User: What is the target, and where does the binder sit?

Advisor: It is a Skp1-related protein from the nematode Ditylenchus destructor. The site lies mainly along its C-terminal helices and their connecting loops, where hydrophobic patches are bordered by charged residues.

User: Here are the starting sequences.

Target: MESEEAGPGPVSTSQMLACETSSRNIIACKTADGDTVHVEIEVMNQSKAFKEAAEQPDFTVFSAETVKTPIFIKIVDWCRQRIGVPEPVVRTDPRTGQRIWFKLTEYEKKFFAIPVPEIVEIMESAKQMQVESLYIYCAQSMANRIKNMTPEEIRQTLGLEDDLTLKEKFKIRKEHRSRMVKGDRRLKY

Binder: MREIRTLESAADALMEAVRAGAEFALLLLRYITEQYKRQVEREGSSAYAERKIREYERFLDEEDRRR

How should I read the results?

Advisor: Every structure and binding outcome here is computed, not measured. Each trial is compared with the baseline, the best design so far. The binder has three helices and 67 residues, so any higher residue number belongs to the target.

User: What does p.Leu28Met do in the binder's second helix?

Advisor: Predicted binding is improved, and the edit enters the baseline. Leucine rests against the target's Pro151 and Ile154. Methionine keeps both and reaches Arg155, so its longer, flexible chain may fit this patch better.

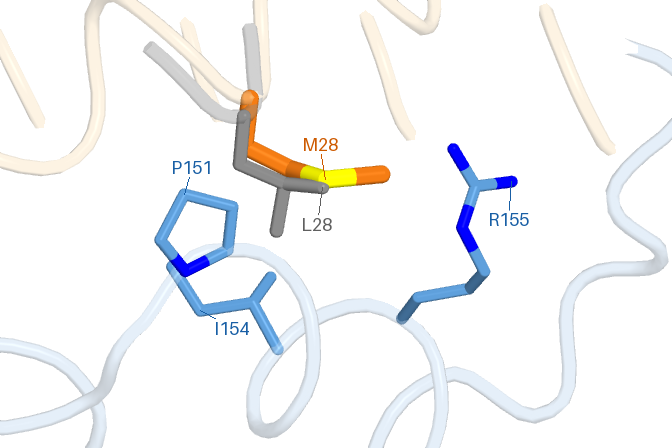
The p.Leu28Met edit beside Pro151, Ile154 and Arg155, with the old side chain gray, the new one orange and target residues blue. Each close-up shows one of several predicted models, with close polar atoms joined by dashes; the text counts only contacts that most of the models share.

User: And next door, p.Leu27Tyr?

Advisor: This edit is predicted to be harmful and is dropped. Like leucine, tyrosine meets the target's Pro151, Arg173 and His176, but it trades Tyr189 for Ile172 and Leu187. Binder Gln35 also loses its hydrogen bond to Arg155. These mixed changes do not clearly explain the result.

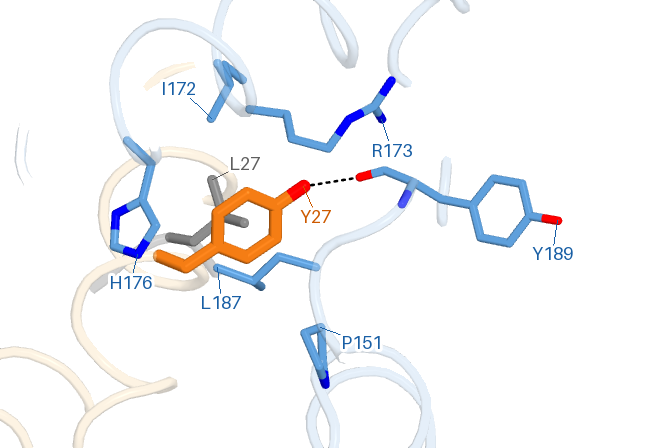
The p.Leu27Tyr edit among the target's Pro151, Ile172, Arg173, His176, Leu187 and Tyr189.

User: What about p.Arg38Lys, further along that helix?

Advisor: Predicted binding is reduced, so arginine stays. It forms salt bridges with the target's Asp163 and Glu168. Lysine keeps the Glu168 bridge and a hydrogen bond to Asp163's backbone, but loses the Asp163 bridge. Arginine's broader charged group may span the acids better in this pose.

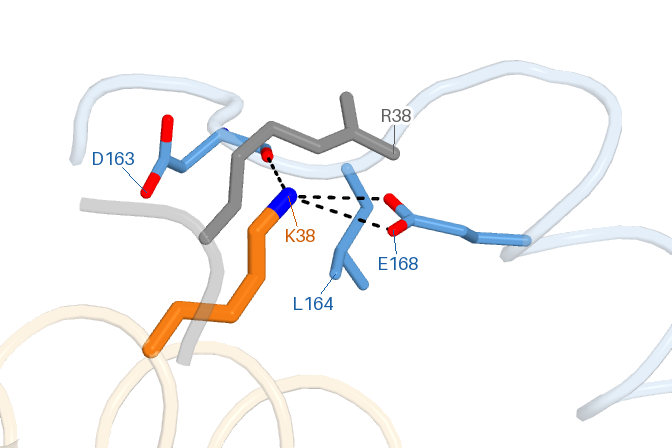
The p.Arg38Lys edit near the target's Asp163, Leu164 and Glu168.

User: How do p.Phe24Tyr, p.Leu27Phe and p.Arg66Lys fare together?

Advisor: They are predicted to be very harmful, and none is kept. The ring at 24 moves from the target's Leu187 to Thr150 and Pro151, Phe27 trades Tyr189 for Ile172, and Lys66 loses a faint contact with Gly97. Binder Arg30 swaps its hydrogen bond to His176 for a salt bridge with Glu175. That rearrangement may matter, but no edit can be singled out.

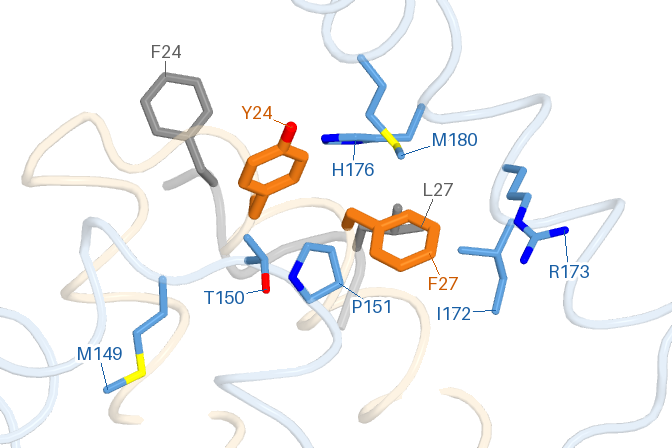
The p.Leu27Phe and p.Phe24Tyr edits with the target's Thr150, Pro151, Ile172, Arg173 and His176.

User: What happens with p.Glu23Val and p.Gln35Leu?

Advisor: The pair reduces predicted binding and is discarded. Val23 only grazes the target's Lys147, where glutamate had no lasting partner. Gln35 hydrogen-bonds to Arg155, Asp163 and the Glu161 backbone, whereas leucine merely leans on Asp163 and Leu164. Losing those polar links may contribute.

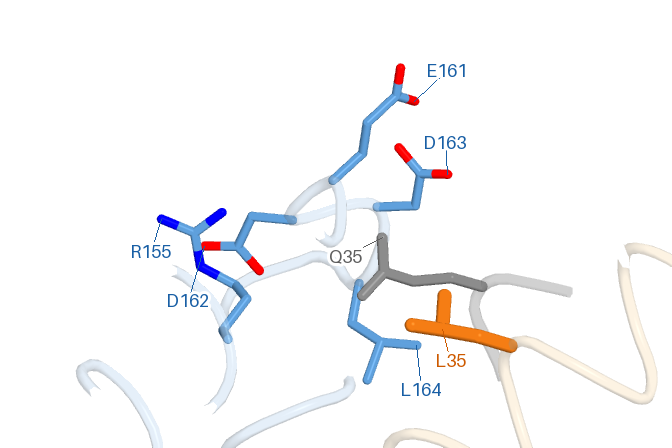
The p.Gln35Leu edit beside the target's Arg155 and its loop from Glu161 to Leu164.

User: And p.Arg42Tyr with p.Asp64Glu?

Advisor: Predicted binding is reduced, leaving the baseline as it is. In the third helix, Asp64 simply touches the target's Arg179, while the longer glutamate forms a salt bridge with it and a hydrogen bond to His176. However, Tyr42 gives up arginine's salt bridge with Asp163, which may offset those gains.

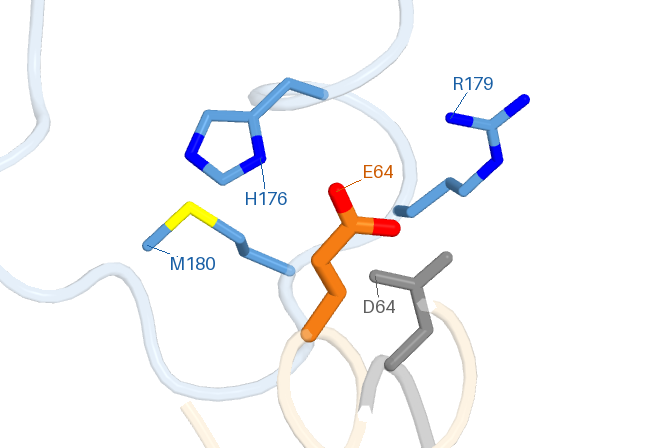
The p.Asp64Glu edit near the target's His176, Arg179 and Met180.

User: What comes of p.Leu14Met, p.Ala17Leu and p.Arg66Ile?

Advisor: This set is predicted to be harmful and is not retained. In the first helix, Met14 firms up a light contact with the target's Ile146, and Leu17 trades Met142 for Ile146 while keeping Ala143. Ile66 loses the slight touch on Gly97. Larger side chains may crowd the first helix's face, though the contacts do not establish that.

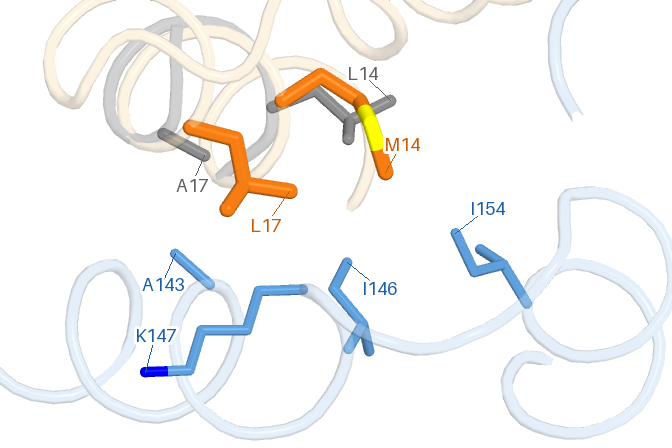
The p.Ala17Leu and p.Leu14Met edits near the target's Ala143 and Ile146, with the old binder overlaid on the new pose.

User: How about p.Gln35Arg, p.Asp64Val and p.Arg66Gln?

Advisor: Predicted binding is greatly reduced, so all are dropped. Arg35 keeps the hydrogen bond to the target's Glu161 backbone but loses those to Arg155 and Asp163. Val64 still touches Arg179, without a complementary charge, and Gln66 leaves Gly97. Poorer polar pairing is a plausible cause, but the edits cannot be separated.

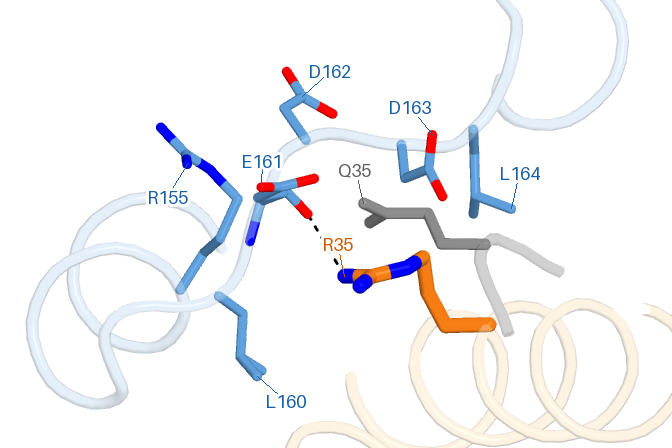
The p.Gln35Arg edit with the target's Arg155, Glu161, Asp163 and Leu164.

User: What of p.Ala13Ile, p.Tyr31Asp and p.Gln35Trp?

Advisor: Together they are predicted to be harmless, with binding about unchanged, and the baseline stands. Ile13 leaves the target's Val120, keeps Met142 and adds Met123, Ile146 and Leu158. Asp31 gives up tyrosine's contacts with Pro151, Lys169 and Ile172 but forms a salt bridge with Arg173. Trp35 loses glutamine's hydrogen bonds. Gains may balance losses, so those bonds do not seem indispensable.

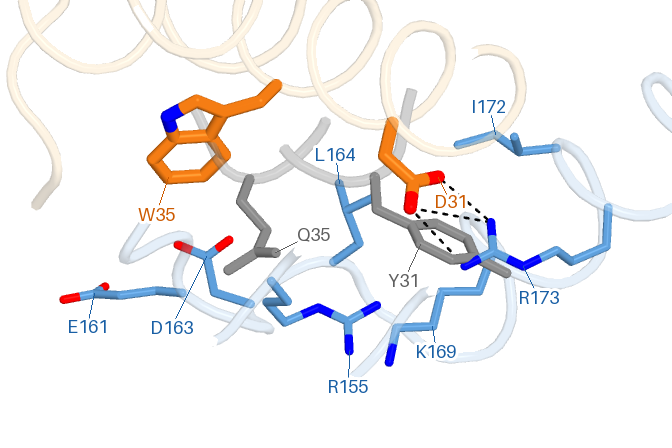
The p.Tyr31Asp and p.Gln35Trp edits among the target's Asp163, Leu164, Lys169, Ile172 and Arg173.

User: And p.Ala25Trp, p.Arg42Asn and p.Arg67Val?

Advisor: Predicted binding is sharply reduced, and none carries forward. Ala25 lies lightly against the target's Ile146 and Ile154, while tryptophan meets Lys147 instead, perhaps for lack of room. Asn42 loses the Asp163 salt bridge, and Val67 exchanges contact with Met180 for a brush with Arg179. Any of these could contribute.

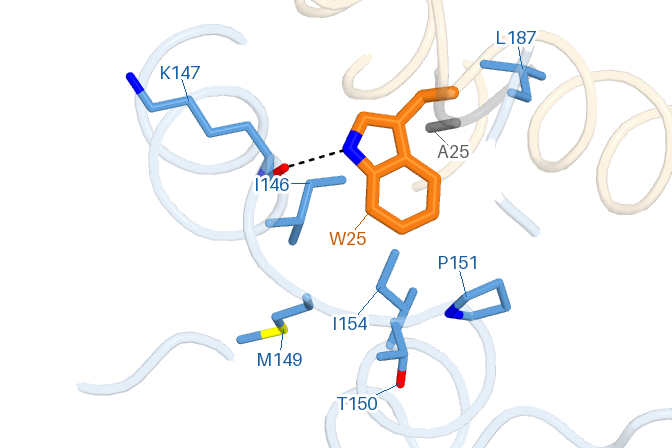
The p.Ala25Trp edit near the target's Ile146, Lys147 and Ile154.

User: What do p.Ala20Met, p.Ile32Met and p.Asp64Asn do?

Advisor: The combination is predicted to be harmful and is set aside. Met20 touches the target's Trp101, Ala143 and Asn144, but alanine's backbone hydrogen bond to Trp101 disappears. Met32 meets Leu160 as isoleucine does, and Asn64 loses Arg179. The added contacts apparently fail to cover the losses.

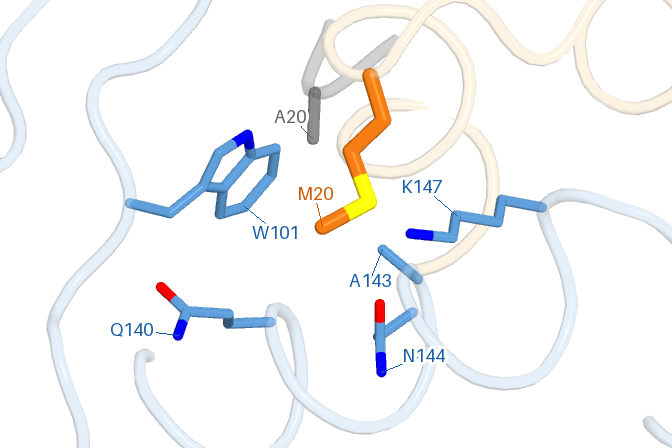
The p.Ala20Met edit beside the target's Trp101, Ala143 and Asn144, with the old binder overlaid on the new pose.

User: What about p.Ala22Ser and p.Phe24Gln?

Advisor: These are predicted to be helpful, and both join the baseline. In the loop after the first helix, Ala22 touches the target's Ala143 and Ile146, whereas serine hydrogen-bonds to the Lys147 backbone. Gln24 leaves phenylalanine's partner Leu187 for Met149, Thr150 and Pro151. Polar side chains may suit the exposed backbone here, though neither edit is tested alone.

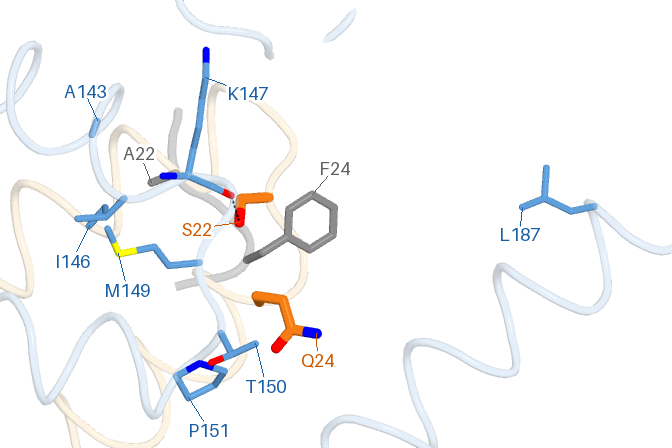
The p.Phe24Gln and p.Ala22Ser edits with the target's Lys147, Met149, Thr150 and Pro151.

User: How do p.Glu16Arg and p.Arg30Leu turn out?

Advisor: They reduce predicted binding severely and are discarded. Glu16, in the first helix, forms a salt bridge with the target's Arg99, so arginine there turns attraction into likely repulsion. Leu30 retains contact with Ile172 and His176 but cannot make arginine's hydrogen bond to His176. Both losses may matter.

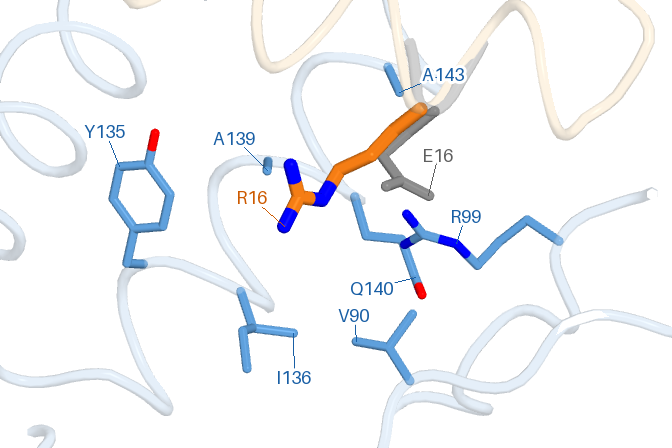
The p.Glu16Arg edit near the target's Arg99, Tyr135 and Ala139.

User: And p.Ala13Asn with p.Arg30Phe?

Advisor: Predicted binding is greatly reduced, so neither stays. Asn13 shifts from the target's Met142 to Met123, placing a polar amide on a hydrophobic patch. Phe30, like leucine, keeps the nonpolar contacts but lacks the His176 hydrogen bond. That shared loss suggests the bond matters, although both trials include another edit.

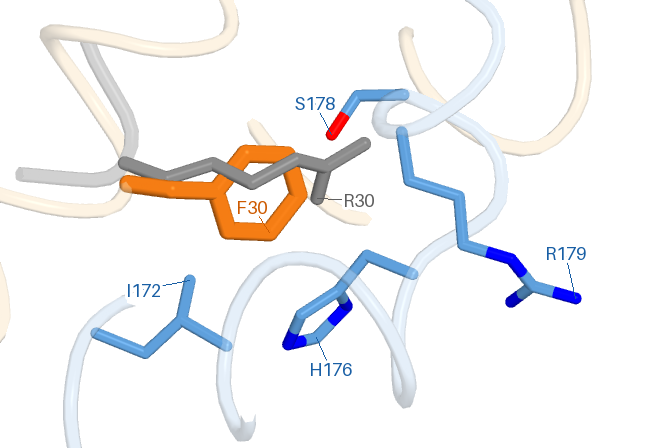
The p.Arg30Phe edit beside the target's Ile172, His176 and Arg179.

User: What happens with p.Leu27Tyr, p.Met28Leu and p.Arg38Lys together?

Advisor: Predicted binding is improved, and all three enter the baseline. Tyr27 keeps the target's Pro151 and His176 and adds Ile172, Arg173, Leu187 and Tyr189. The restored Leu28 gives up Arg155 but adds Lys147, Met149 and Thr150. Lys38 preserves the Glu168 salt bridge and the Asp163 backbone bond, and also touches Leu164.

Each edit runs against an earlier single-edit result, so context seems to matter. With Ser22 and Gln24 present, Arg38 already lacks its Asp163 salt bridge, and Tyr27 may have more room without Phe24.

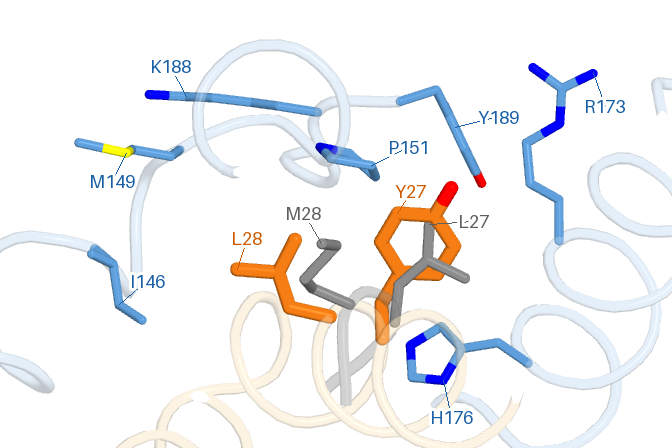
The p.Leu27Tyr and p.Met28Leu edits among the target's Met149, Pro151, Arg173, His176 and Tyr189.

User: Which design is best overall?

Advisor: That last baseline, which carries p.Ala22Ser, p.Phe24Gln, p.Leu27Tyr and p.Arg38Lys. Its predicted binding is greatly improved over the start, and its interface is modelled with confidence.

Final binder: MREIRTLESAADALMEAVRAGSEQALYLLRYITEQYKKQVEREGSSAYAERKIREYERFLDEEDRRR

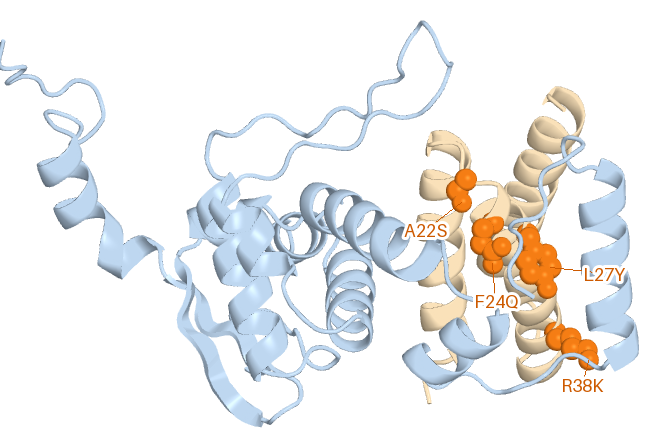
The final complex, with the target pale blue, the binder pale orange and side chains that differ from the start as orange spheres.

User: So what does this target want from a binder?

Advisor: The predictions favor a hydrophobic center with polar edges. Binder Tyr27, Leu28 and Tyr31 cover the target surface around Pro151, Ile154, Leu164 and Ile172, with Tyr27 favored only alongside the other final edits. The first helix presents nonpolar residues at 13, 14, 17 and 20 toward Met142, Ile146, Lys147 and Trp101.

At the edges, they favor polar residues at binder positions 22 and 24, an acid at 16 facing Arg99, and hydrogen-bonding side chains at 30 for His176 and 35 for the Glu161 backbone. Positive charges at 38 and 42 complement Glu168 and Asp163, and an acid at 64 complements Arg179.

They disfavor a positive charge at 16, a hydrophobic residue at 30, a polar one at 13, and added bulk at 17, 20 or 25. These warnings come from combined edits, so each remains tentative.